Editing a minibinder against Rhodococcus antibiotic biosynthesis monooxygenase

The starting design was a 63-residue minibinder that laid two helices across a helical face of the antibiotic biosynthesis monooxygenase from Rhodococcus.

Starting design: MSKEEVVEEMIEENEEIRREKEEDFLEKLRNGDIEGAEEALQRFIQSTKAINQFIRNLLEYLQ

Target: MSDLHVVATVQAKPGSEEMVRDGFPPLEVATRKEEGCVSYQIFESTTAVRTFVVLEVFESQEAFDAHLQTPHFQAWMNTFGEHLTGAPVVHILKALP

Predicted starting complex, target first:
Amino acid sequence: MSDLHVVATVQAKPGSEEMVRDGFPPLEVATRKEEGCVSYQIFESTTAVRTFVVLEVFESQEAFDAHLQTPHFQAWMNTFGEHLTGAPVVHILKALP
Amino acid sequence: MSKEEVVEEMIEENEEIRREKEEDFLEKLRNGDIEGAEEALQRFIQSTKAINQFIRNLLEYLQ
């Protein structure tokens, strides 16, 4: 049974980049405690402005779906979503042969 | 891990973030960059308020 790999990209509105950046470490801590989370790591792009990329690995699609329903994920989106230029861009990934 | 333990670790992470911003503020003061220090203070205040709201929203969802 293969793990599910996910890449999510968000961009903060101008002036909100530090606030959005600071909101990620508490989200990371909470997400890494989810039973189905294999890894969850957030990066700030060094080439795209105000852009953050999350590399995610969950045990299954069901684990990822559960992640989206967690109180900490929903609270994060409810708090920081208005400070993003748009909805997070999410890719669920399959390795190339 | 209990919901209380998760929230406690989130609070501890927030404290580390606050320390980093305090260090940035102090560095700007040491360098005589008063305008930069004022900006760093405002970012510290903004970030603290946002994370507090994040935790408050979380507590509402945990009921």
């Amino acid at each position: 049974m293969s793990d599910l790999h996910v890449v999510a990209t968000v961009q903060a509105k101008p002036g909100s980049e530090e606030m959005v950046r600071d909101g990620f470490p508490p989200l990371e801590v909470a997400t890494r405690k989810e039973e189905g989370c294999v890894s969850y790591q957030i990066f700030e792009s060094t080439t795209a402005v105000r852009t953050f990329v999350v590399l995610e690995v969950f045990e299954s699609q069901e684990a990822f779906d559960a992640h989206l329903q967690t109180p900490h994920f929903q609270a994060w989106m409810n708090t920081f979503g208005e400070h993003l230029t748009g909805a997070p861009v999410v890719h669920i990934l399959k390795a190339l042969p | 891990m209990s919901k209380e333990e998760v929230v406690e670790e989130m609070i501890e992470e927030n404290e580390e973030i606050r320390r980093e911003k305090e260090e940035d503020f102090l560095e700007k003061l040491r360098n005589g960059d008063i305008e930069g220090a004022e900006e760093a203070l405002q970012r510290f205040i903004q970030s603290t308020k946002a994370i507090n709201q994040f935790i408050r929203n979380l507590l509402e969802y945990l009921q």

Binder helix 1 ran along the target from Lys33, past Pro26 and Pro25, to the acidic pair Glu18 and Asp22. Helix 2 returned from that pair over target Met19, Phe80 and Trp76 to Pro71. All structures and effects on binding described here came from a structure prediction model, not from laboratory measurement.

Candidate 1. R43Y and S47D, both on helix 2, came out behind the starting design in the prediction. Binder Arg43 had formed a salt bridge with target Glu18, and Ser47 a hydrogen bond with target Asp22. The variant could not be placed reliably, but removing a positive charge and adding a negative one probably suited this acidic patch poorly.

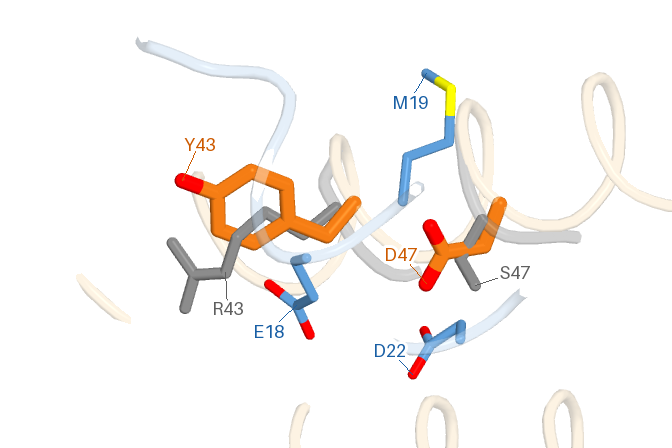
S47D and R43Y near target Glu18, Met19 and Asp22, with old side chains gray, new ones orange and target residues blue. Only one of the repeated predictions is pictured each time, with dashes for its possible hydrogen bonds; the text goes by what most predictions agree on, which may be fewer bonds.

Candidate 2. With R43V and F54V, predicted affinity decreased sharply from that of the starting design. Binder Phe54 had lain against target Pro26, Ala75, Trp76, Thr79 and Phe80, a largely nonpolar hollow that valine was probably too small to fill. The Arg43 charge went too, so neither edit alone could be blamed, and the new pose was uncertain.

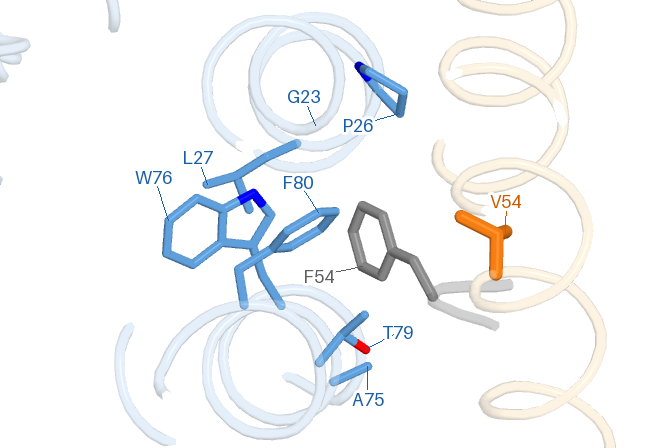
F54V overlaid on the earlier pose, among target Pro26, Trp76 and Phe80.

Candidate 3. I17D and F54Q were expected to reduce affinity greatly. Binder Ile17, on helix 1, had touched target Asp22 and Pro25, so an aspartate there risked charge repulsion. Glutamine at 54 meanwhile offered the hollow a polar amide in place of a ring. No dependable pose emerged to check either inference.

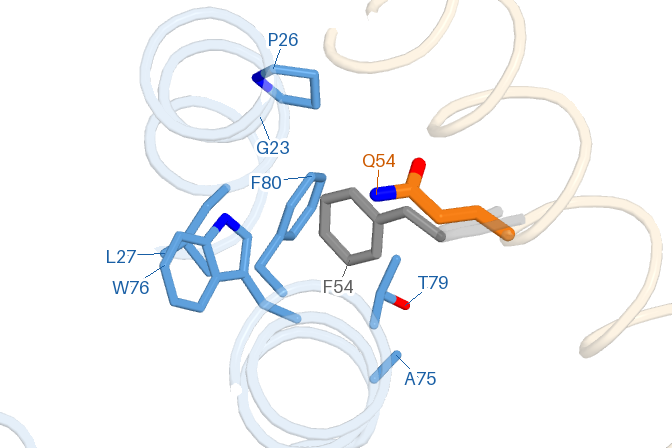
F54Q overlaid on the earlier pose, beside target Pro26, Ala75 and Trp76.

Candidate 4. V7I and Y61A came out ahead in the prediction, replacing the starting design as the running best. Binder position 7 made no lasting target contact with either side chain. Near the end of helix 2, Tyr61 had covered target Pro71, Gln74 and Ala75, whereas Ala61 reached only Pro71. The ring appeared dispensable, though the contacts did not explain the gain.

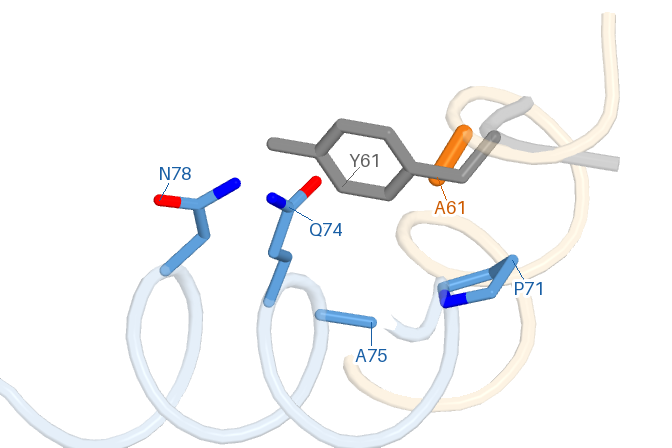
Y61A beside target Pro71, Gln74, Ala75 and Asn78.

Candidate 5. Under V6I, R43K and S47A, the modelled interface deteriorated relative to the new running best. Binder Val6 had rested on target Ala30, and isoleucine kept its nonpolar character, just as lysine kept the charge at 43. Alanine could not supply the Ser47 hydrogen bond to target Asp22, a plausible cost, although the variant's placement was unresolved.

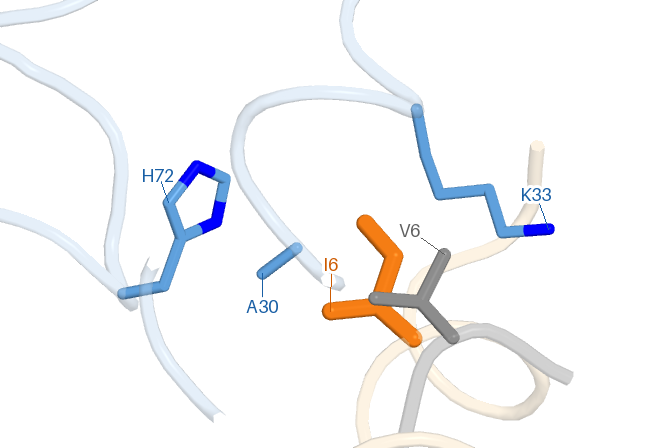
V6I near target Ala30, Lys33 and His72.

Candidate 6. S47A, I51V and L58A fell far behind in the prediction. All three trimmed helix 2, where Ser47 and Ile51 had met target Asp22 and Leu58 had met target Pro71 and His72. Losing a hydroxyl and nonpolar bulk together may have been too much, but there was no trustworthy pose from which to judge.

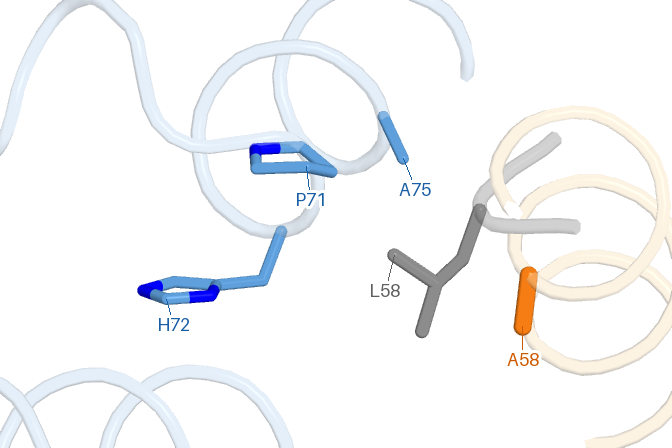
L58A overlaid on the earlier pose, near target Pro71, His72 and Ala75.

Candidate 7. K3E and K21H brought a large decrease in predicted affinity. Binder Lys3 had no stable target contact, but Lys21 had formed salt bridges with target Glu18 and Asp22. Histidine is shorter and mostly neutral, so it probably could not maintain them. The model found no convincing placement for this variant.

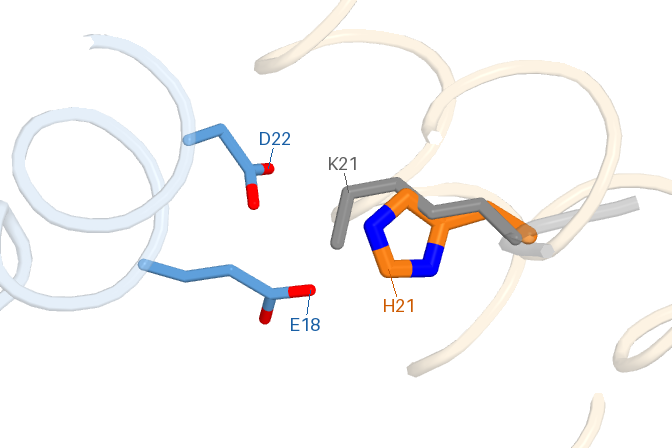
K21H overlaid on the earlier pose, facing target Glu18 and Asp22.

Candidate 8. E13M and I51V were expected to enhance affinity, and both joined the running best. Binder Met13 lay on target Pro25, Pro26 and Val29 as glutamate had, and an uncharged side chain plausibly matched that nonpolar surface better. Val51 kept the contact with target Asp22. Elsewhere, binder Met10 gained packing against target Val29 and binder Lys21 against Asp22, while Ala61 left target Pro71.

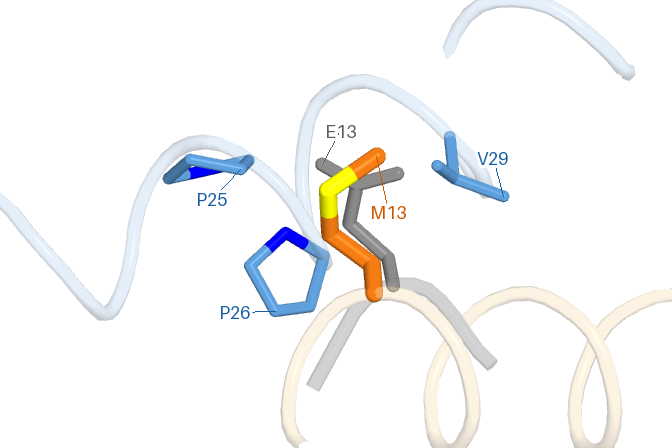
E13M against target Pro25, Pro26 and Val29.

Candidate 9. The modelled interface, given V6I, R43L and Q53S, deteriorated severely. Binder Ile6 preserved valine's contacts with target Ala30 and Lys33. Leu43 still touched target Glu18 but could not form the salt bridge, and the short Ser53 scarcely reached target Thr79. Either loss could have mattered, and the packing just gained by binder Met10 and Lys21 also disappeared.

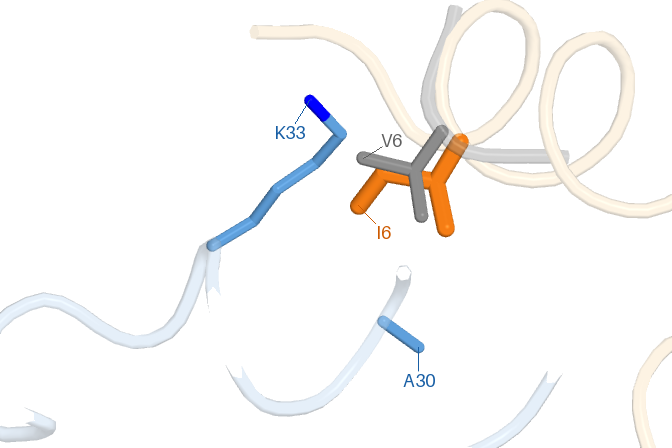
V6I beside target Ala30 and Lys33.

Candidate 10. With M1Y, M10L and S47L, predicted affinity decreased steeply. Binder Met1 had leaned on target Lys33, and Met10 on target Pro26, Val29 and Ala30. Branched leucine may have fitted there less well than flexible methionine, while at 47 it replaced a hydrogen bond donor beside target Asp22 with hydrocarbon. The new contacts could not be established.

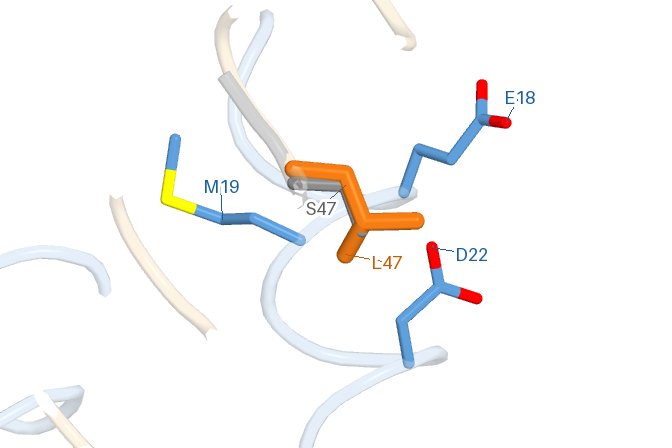
S47L overlaid on the earlier pose, near target Glu18, Met19 and Asp22.

Candidate 11. M13W, A50V and L58A came out far ahead in the prediction and were carried forward. Binder Trp13 presented a broad ring to target Pro25, Pro26 and Val29, a plausible benefit because aromatic faces pack well on proline. Val50 stayed on target Met19 and Phe80, while Ala58 gave up target Pro71 and His72 and only grazed Ala75. The pose shifted, bringing binder Lys3 and Ile7 onto target Pro71 and binder Val6 onto His72. In exchange, binder Val6, Met10 and Ile17 lost target Lys33, Val29 and Pro25, respectively. The smaller residue at 58 may have made room for this shift, though it had also been part of the unfavorable combination in candidate 6.

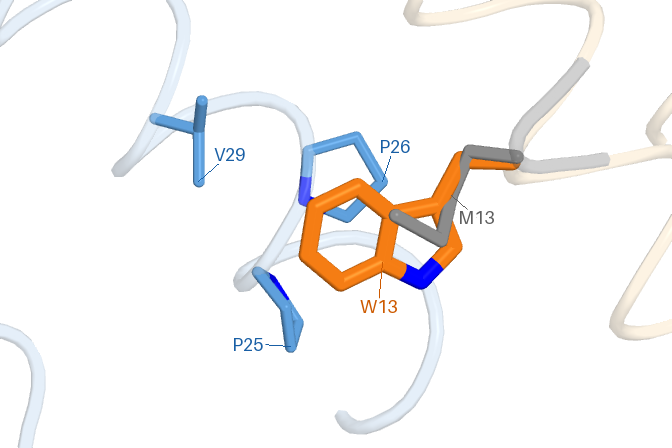
M13W at target Pro25, Pro26 and Val29, with the old binder overlaid on the new pose.

Candidate 12. V50I and N57D were expected to reduce affinity substantially from that running best. Binder Asn57 had touched target Ala75 and Asn78 and formed a hydrogen bond with Thr79. Aspartate added charge and lacked the amide donor, while isoleucine at 50 may have crowded target Met19 and Phe80. The pose was too uncertain to support either reading.

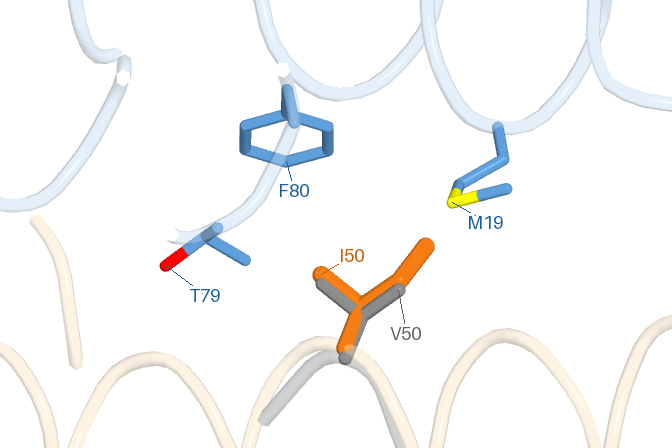
V50I overlaid on the earlier pose, near target Met19, Thr79 and Phe80.

Candidate 13. After E9N, F54H and A61G, the modelled interface deteriorated markedly. Binder position 9 traded its salt bridge with target Lys33 for contact with Val29, and Gly61 hardly met target Pro71. Binder Lys3 and Ile7 also came away from Pro71, and Ile7 from target His72. His54 reached target Pro26, Trp76 and Phe80 in addition to phenylalanine's Ala75 and Thr79, so wider contact at one position did not ensure a better prediction.

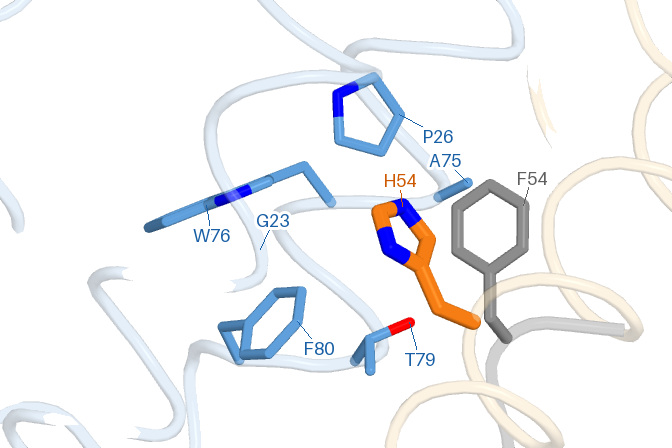
F54H among target Pro26, Ala75, Trp76, Thr79 and Phe80.

Candidate 14. K3E, N14L and V50A increased predicted affinity and entered the running best. Binder Glu3 stayed on target Pro71 and added hydrogen bonding to His72, including its backbone. K3E had also appeared in candidate 7, but before the shift brought this position to the target. Leu14 settled on target Pro26, which asparagine had only brushed. Ala50 retained target Met19 and Phe80, and binder Phe54 regained target Trp76. Both the polar and the nonpolar additions may have helped.

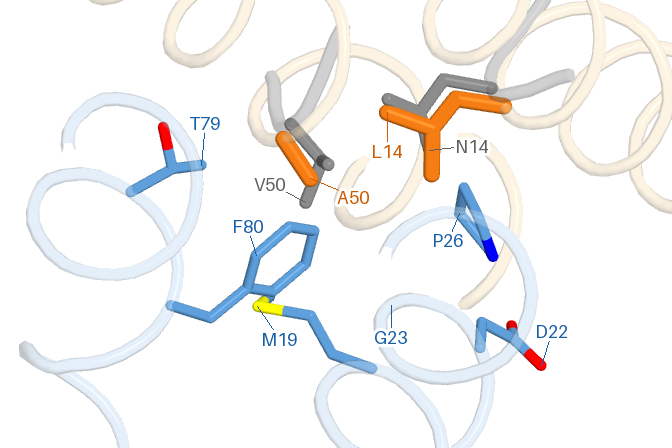
V50A and N14L near target Met19, Pro26 and Phe80.

Candidate 15. E3L, Q53L and L62M came out behind the running best in the prediction. Binder Leu53 still met target Thr79, and Met62 still met target Pro71. Leu3 touched Pro71 too but lost the hydrogen bonds to target His72, and binder Ile7 slipped off Pro71. These losses on helix 1 seemed the likeliest cost.

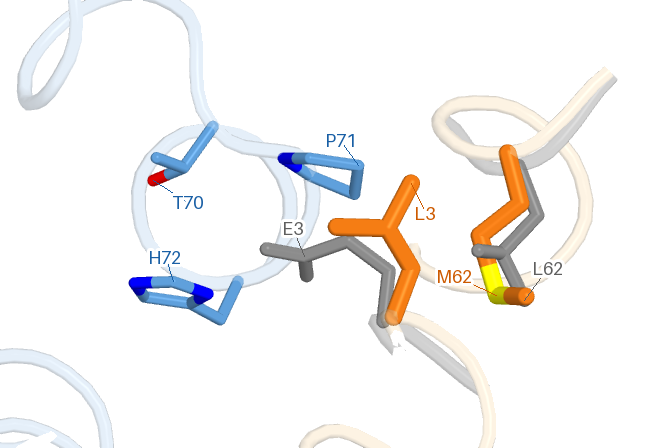
E3L and L62M beside target Thr70, Pro71 and His72.

Candidate 16. M10N, K21N and N57Y were expected to reduce affinity by a wide margin. Binder Met10 had lain among target Pro26, Ala30 and His72, where a short polar amide was probably a poor substitute. The other edits removed the charge facing target Glu18 and Asp22 and put a bulky ring where Asn57 had bonded to target Thr79. No reliable pose was obtained.

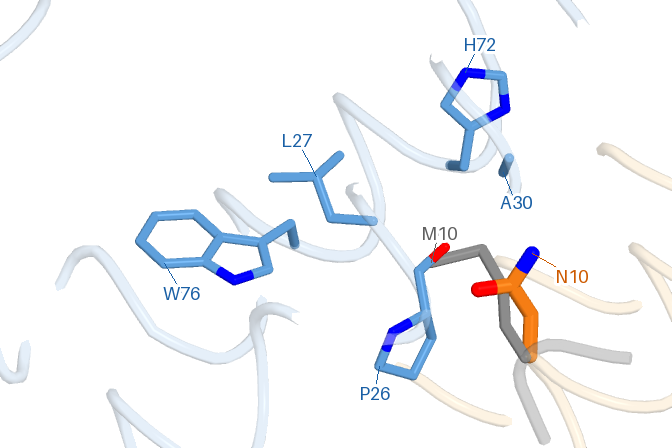
M10N among target Pro26, Ala30, His72 and Trp76.

Candidate 17. With E3V, I7Y and R43H, the modelled interface deteriorated greatly. Binder Val3 lost the hydrogen bonds to target His72, Tyr7 met target Ala75 instead of Pro71 and His72, and His43 touched target Glu18 without a salt bridge. Binder Met1 left target Lys33, and Val6 and Met10 left target Ala30, suggesting that the start of helix 1 was dislodged. Gains elsewhere, including a restored hydrogen bond from binder Ser47 to target Asp22, did not compensate.

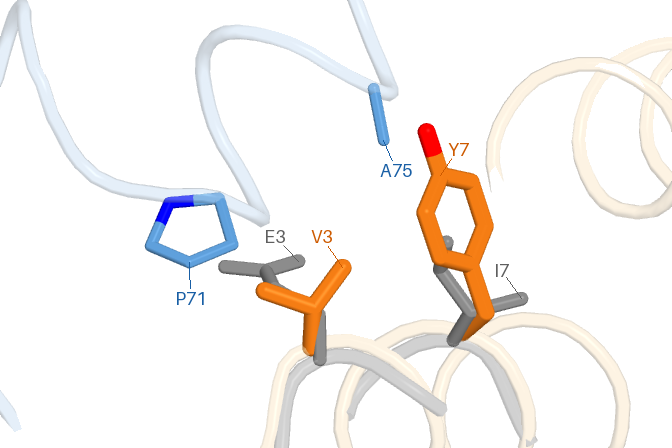
E3V and I7Y near target Pro71 and Ala75, with the old binder overlaid on the new pose.

Candidate 18. M1Y, E9Q and F54T landed far behind in the prediction. Binder Tyr1 only skimmed target Lys33, and neutral Gln9 lost the salt bridge to it. Thr54 held none of phenylalanine's contacts with target Ala75, Trp76 and Thr79, probably leaving the hollow unfilled. Binder Ile7 and Ala50 also lost target Pro71 and Met19, respectively.

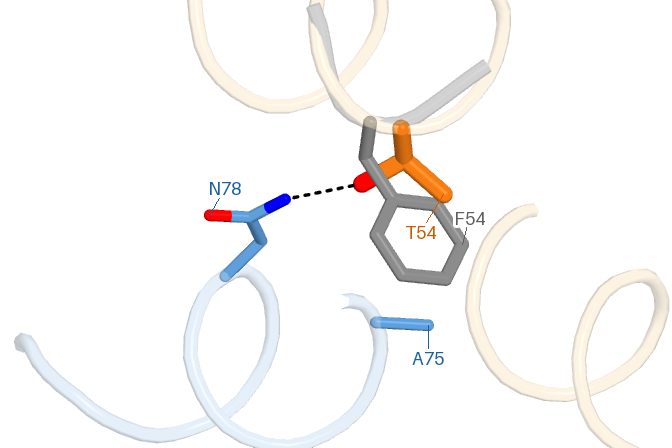
F54T near target Ala75 and Asn78, with the old binder overlaid on the new pose.

The overall best was candidate 14, which came out far ahead of the starting design in the prediction and had a confidently modelled interface. It carried K3E, V7I, E13W, N14L, I51V, L58A and Y61A, with position 50 back at alanine.

Final design: MSEEEVIEEMIEWLEEIRREKEEDFLEKLRNGDIEGAEEALQRFIQSTKAVNQFIRNALEALQ

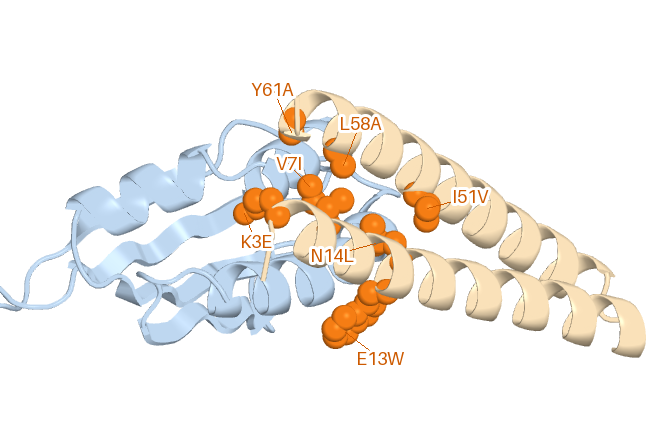
The final complex, with the target pale blue, the binder pale orange and side chains that differ from the start as orange spheres.

Against this target, the predictions favored a nonpolar center with polar anchors at both ends. In the center, they favored a large aromatic at binder position 13 over target Pro25, Pro26 and Val29, methionine at 10 and leucine at 14 beside target Pro26, and phenylalanine at 54 against target Ala75, Trp76 and Thr79. Alanine or valine at 50 fitted against target Met19 and Phe80, and alanine sufficed at 58 and 61.

At one end, the favored anchors were the positive binder residues Lys21 and Arg43, facing the acidic patch of target Glu18 and Asp22. Toward the other, they were binder Glu9 paired with target Lys33, binder Asn57 bonded to target Thr79, and, in the shifted pose, binder Glu3 bonded to target His72 with the aliphatic Val6 and Ile7 alongside.

The predictions disfavored candidates that removed those charges, put acids beside target Asp22, made binder position 10 or 54 small or polar, or placed a bulky ring at 7. Every candidate that replaced binder Ser47 also fell behind, although its hydrogen bond was absent from the final interface. Because edits always came in groups, each preference for a single position remained an inference.